Editing an antibody Fv against a bacterial thioesterase

The target is a bacterial thioesterase, possibly a single domain of it: MKSPFTAPYTVTIADINYGGHLGNDRALLIFQEARIRFLENFGFSEADIGEGKGLVVVEAGCRYLREVFLHDELEVRVVLGEVAGKKATLEYVVIRKGDGQEVVTGFTAILAFDYGLRKVASLPEAFLAINRGSR

The starting heavy and light chains, each numbered sequentially, are: VH: QVQLQQSGPELVRPGVSVKISCKGSGYTNTNNWVHWVKQSHAESLEWIGVIFPIINYKNYNQKFKDKATMTVDISSSTAYLELARLTSEDSAIYYCARREGSETPFAYWGQGTLVTVSS VL: DIVMTQTPKFLLVSAGDKVTITCKASQSSSNGHTWYQQKPGQSPKLLIYYASKRHTGVPDRFTGSGYGTDFTFTISTVQAEDLAVYFCQQGSVTRSTFGGGTKVEIK

All structures and binding effects here are computed predictions, with no experimental measurement behind them.

1. What happens with heavy I55V+Y57I, when Ile55 rests against the target's Phe42 and Ala129, and Tyr57 against its Glu125 and Ala126? Predicted affinity is far lower, and the starting sequence remains the working design. No reliable pose emerges. Both edits shrink side chains that meet a target helix, so lost packing is a plausible cause, though neither can be blamed alone.

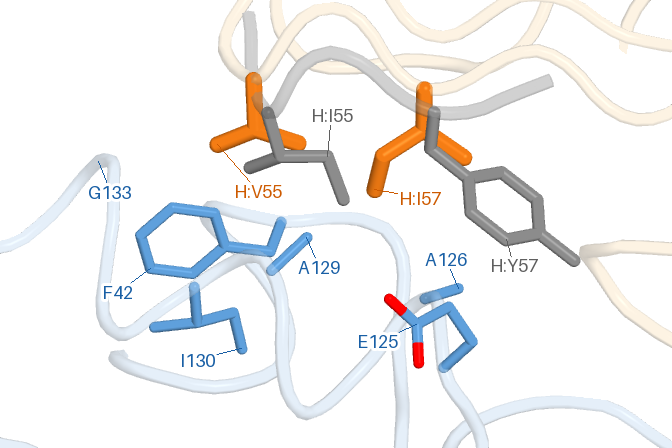
Heavy I55V+Y57I near target Phe42, Glu125, Ala126 and Ala129, with old side chains gray, new ones orange and target residues blue. Throughout, dashed lines are the polar contacts of just the one model drawn; a bond that most other predictions lack is treated as absent in the text.

2. Does heavy Ser102 need its side chain, which lies against target Phe44 and disappears in S102G? Predicted affinity is about the same, and the edit is not kept. Gly102 only grazes target Gly43, Phe44 and Ser45, and heavy Tyr57 loses touch with target Glu125. The serine hydroxyl apparently contributes little.

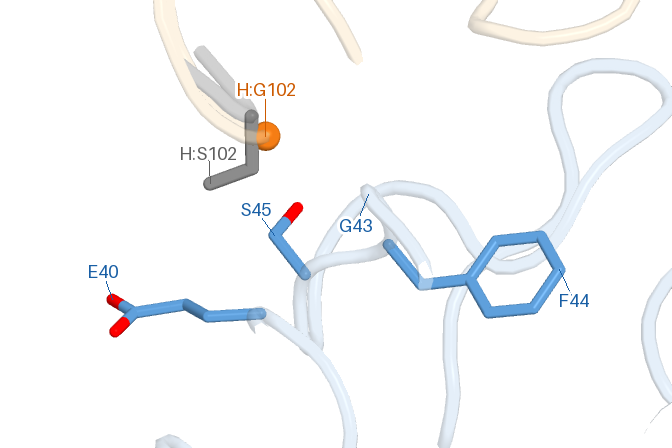
Heavy S102G beside target Gly43, Phe44 and Ser45.

3. How does heavy Y57R + light S28D fare, given that Tyr57 contacts target Glu125 and Ala126 while Ser28 merely brushes target Gly116? The pair badly underperforms in silico and is dropped. Arginine could in principle pair with Glu125, but there is no dependable pose to show it. Losing the ring may be the cost, although the added aspartate could also matter.

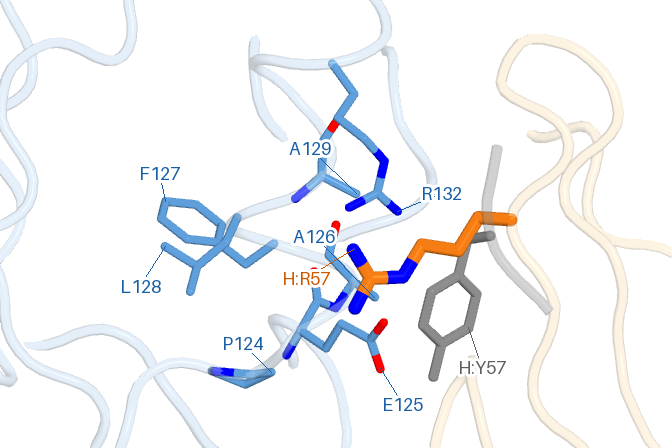
Heavy Y57R near target Glu125, Ala126 and Ala129, with the variant overlaid on the earlier pose.

4. What does heavy I54Q do at a position where isoleucine only skims target Lys2 and Gly133? Predicted affinity is higher, and this becomes the working design. Gln54 just reaches Gly133, while light Ser30 and Asn31 lose their hydrogen bonds to target Ala47 and Asp48. These contacts do not explain the gain, though a polar amide may suit this edge better than a poorly buried hydrocarbon.

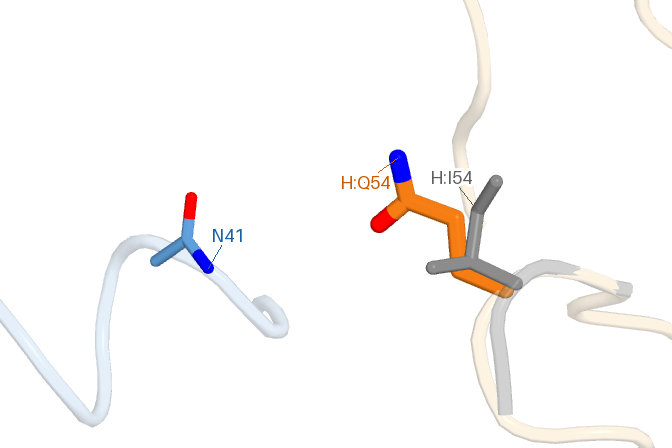
Heavy I54Q with target Asn41.

5. Does heavy T30N matter, when Thr30 has no stable contact with the target? Predicted affinity hardly moves, so the working design stands. Asn30 brushes target Asn41, and light Asn31 regains its hydrogen bond to target Asp48, but neither seems to count for much.

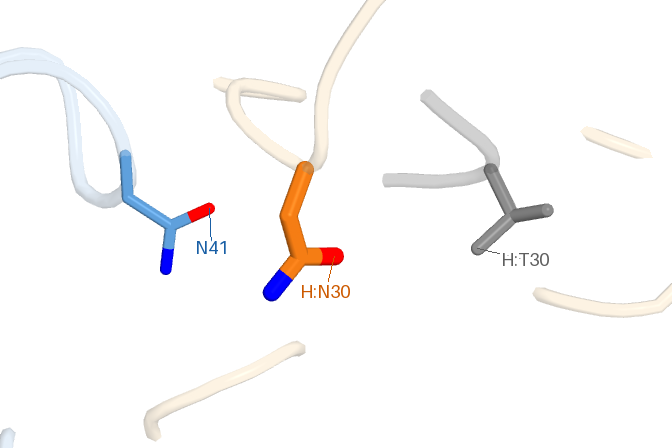
Heavy T30N near target Asn41, with the old binder overlaid on the new pose.

6. Can lysine, in heavy Y57K alone, take over from the tyrosine lying against target Glu125 and Ala126? Predicted affinity is much lower, and Tyr57 stays. The complex cannot be placed with confidence, and this time a single edit is responsible. A broad, flat ring probably covers the helix surface in a way that flexible lysine or arginine, or the smaller isoleucine, cannot.

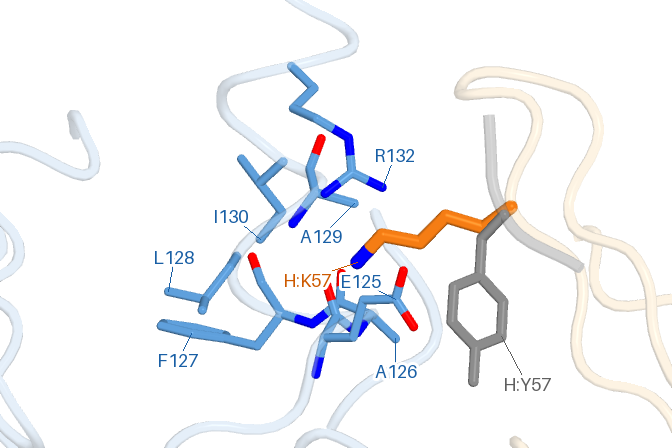
Heavy Y57K near target Glu125, Ala126 and Ala129, with the variant overlaid on the earlier pose.

7. What follows from heavy W33Y+N56D, where Trp33 hydrogen-bonds to the backbone of target Phe42 and leans on Phe44, and Asn56 grazes target Arg132? The variant underperforms in silico and is set aside. Tyr33 contacts only target Gly43, and Asp56 finds no lasting partner, although light Asn31 again bonds to target Asp48. Tyrosine lacks the indole's breadth and its NH donor, which may account for the loss, but Asp56 could share the blame.

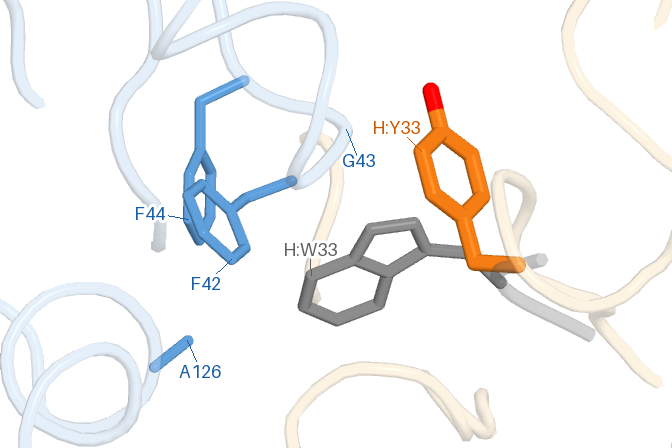
Heavy W33Y beside target Phe42, Gly43 and Phe44.

8. And heavy Y57R + light S30V, which replaces both the ring on target Glu125 and Ala126 and a serine touching target Tyr115? Predicted affinity is far lower, and neither edit is kept. No trustworthy pose is found. After step 6, the missing tyrosine seems explanation enough, so little can be learned about the valine.

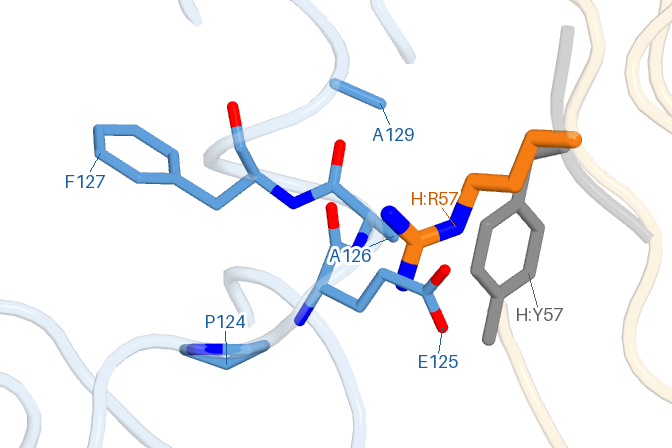
Heavy Y57R near target Glu125 and Ala126, with the variant overlaid on the earlier pose.

9. What comes of heavy S102D + light T94I, when Ser102 sits against target Phe44 and Ser45, and Thr94 touches target Gly50 and hydrogen-bonds to the Glu51 backbone? This variant underperforms by a wide margin in silico and is discarded. Its pose is too uncertain to read. Aspartate adds charge near an acidic stretch of the target, and isoleucine removes polarity beside a polar loop, so either might be at fault.

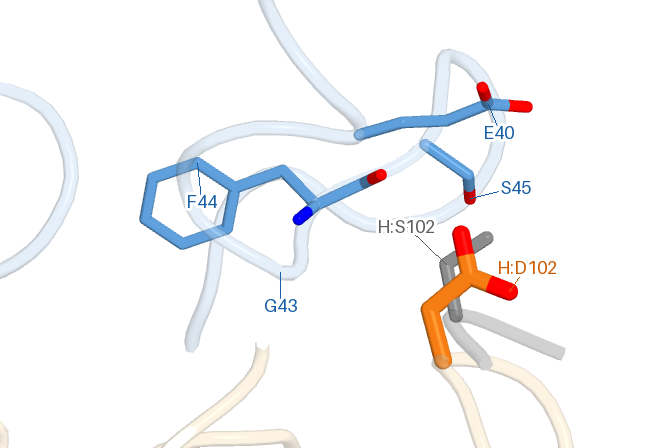
Heavy S102D near target Glu40, Phe44 and Ser45.

10. How does heavy W33Y + light S28N compare, given Trp33's hold on target Phe42 and Phe44 and Ser28's glancing contact with target Gly116? Predicted affinity is lower, leaving the working design unchanged. Asn28 gains a hydrogen bond to the Gly116 backbone, but Tyr33 again meets only target Gly43. Heavy Phe52 shifts from target Phe42 to Phe44, which heavy Ile55 now also touches, while light Ser30 and Ser92 lose contacts. The edit shared with step 7 is the likelier culprit, though it is never tested alone.

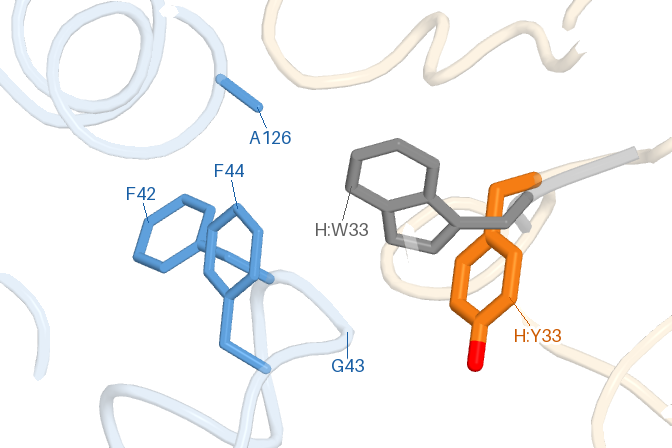
Heavy W33Y with target Phe42, Gly43, Phe44 and Ala126.

11. Is there room for light S92N+V93L, where Ser92 hydrogen-bonds to the backbone of target Glu51 and Gly52, and Val93 nestles against target Phe44 and Asp48? Predicted affinity is much lower, so both original residues stay. Asn92 still touches Glu51 and Gly52 but makes neither hydrogen bond. Leu93 keeps a backbone bond to Asp48 while its packing moves to target Gly43 and Phe44, and light Ser30 leaves target Tyr115. The larger side chains, singly or together, probably spoil a close fit between loops.

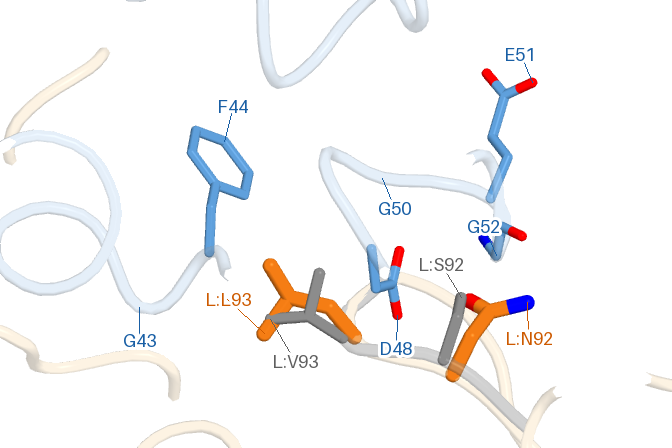
Light S92N+V93L beside target Phe44, Asp48, Glu51 and Gly52.

12. What about heavy S102D+E103W, with Ser102 against target Phe44 and Ser45, and Glu103 hydrogen-bonded to that same Ser45? The pair strongly underperforms in silico and is not adopted. Asp102 keeps the packing but lies close to the like charge of target Glu40, while Trp103 makes no persistent contact. Repulsion would also fit step 9, although here the lost hydrogen bond may contribute too.

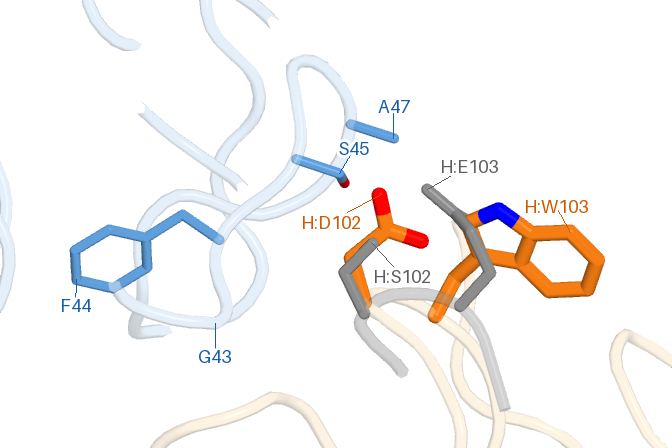
Heavy S102D+E103W near target Gly43, Phe44, Ser45 and Ala47.

13. Does heavy K58T change anything, when Lys58 neighbours Tyr57 but has no regular contact with the target? Predicted affinity is essentially unchanged, and lysine is retained. Thr58 makes no lasting contact either, which suggests that this side chain lies outside the interface.

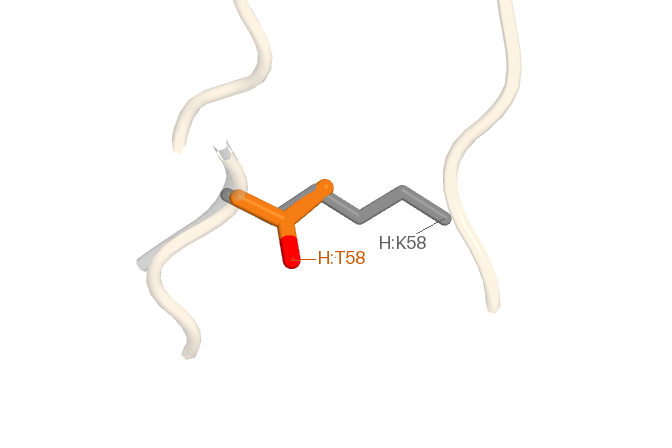
Heavy K58T, with no target residue close enough to draw.

14. What is the effect of heavy N29F+S102A, where Asn29 has no settled target contact and Ser102 lies on target Phe44 and Ser45? The variant outperforms the working design in silico and replaces it. Ala102 keeps both contacts, and Phe29 makes none. Heavy Trp33 moves its hydrogen bond from the backbone of target Phe42 to that of Gly43, and heavy Tyr57 gains target Ala129. Meanwhile heavy Ile55 loses Phe42, and light Ser92 loses its bond to target Gly52. A methyl may suit the surface by Phe44, or Phe29 may brace its own loop, but the two effects cannot be separated.

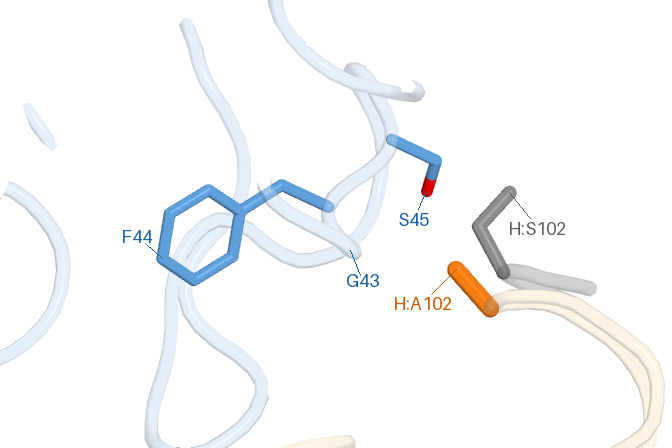
Heavy S102A beside target Gly43, Phe44 and Ser45.

15. How does heavy T30N + light T94D turn out, with Thr30 lacking a steady partner and Thr94 touching target Gly50 and hydrogen-bonding to Glu51, including its backbone? Predicted affinity is higher, and both edits enter the working design. Asn30 makes no steady contact. Asp94 keeps Gly50 and the backbone bond, gives up the other bond to Glu51 and reaches target Ala126, while heavy Ile55 returns to target Phe42. Since T30N did little in step 5, Asp94 is the likelier contributor, perhaps through extra packing, but it is not tested alone.

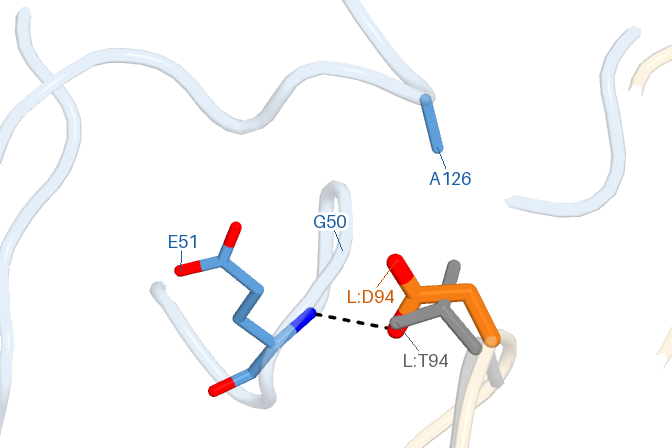
Light T94D with target Gly50, Glu51 and Ala126.

The best design overall carries heavy N29F+T30N+I54Q+S102A and light T94D. Its predicted affinity is far higher than at the start, and its interface is modelled with confidence: VH: QVQLQQSGPELVRPGVSVKISCKGSGYTFNNNWVHWVKQSHAESLEWIGVIFPQINYKNYNQKFKDKATMTVDISSSTAYLELARLTSEDSAIYYCARREGAETPFAYWGQGTLVTVSS VL: DIVMTQTPKFLLVSAGDKVTITCKASQSSSNGHTWYQQKPGQSPKLLIYYASKRHTGVPDRFTGSGYGTDFTFTISTVQAEDLAVYFCQQGSVDRSTFGGGTKVEIK

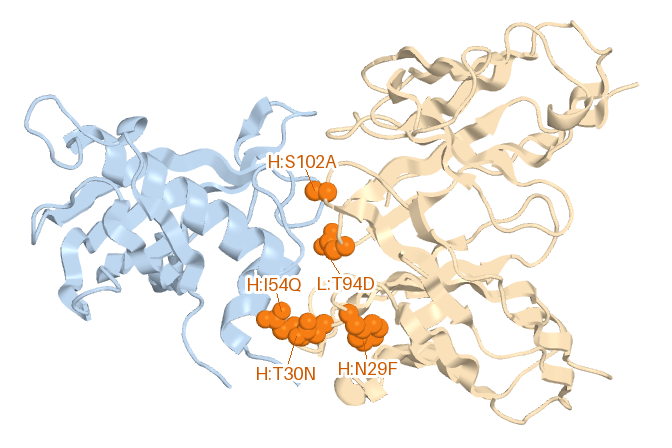
The whole final complex, with the target pale blue, the binder pale orange and side chains that differ from the start as orange spheres.

What, then, does this target want? The predictions favor aromatic and nonpolar side chains over its Phe42 to Phe44 segment and the helix bearing Glu125, Ala126 and Ala129. Heavy Tyr57 on that helix is the best-supported requirement. Heavy Trp33 bridges the two surfaces and bonds to the Gly43 backbone, while heavy Phe52 and Ile55 cover Phe42. At the edge they favor polar glutamine at heavy 54, which in the final model hydrogen-bonds to target Asn41, and a small, uncharged residue at heavy 102.

Along the target's Asp48 to Gly52 loop, the predictions favor compact residues that make backbone hydrogen bonds: light Ser30, Ser92, Val93 and Asp94, with light Arg95 forming a salt bridge to target Glu51. They argue against trading heavy Tyr57 for a basic or aliphatic residue. On the weaker evidence of paired edits, they also argue against shrinking heavy Trp33, placing an acid at heavy 102 near target Glu40, or enlarging light 92 and 93 together.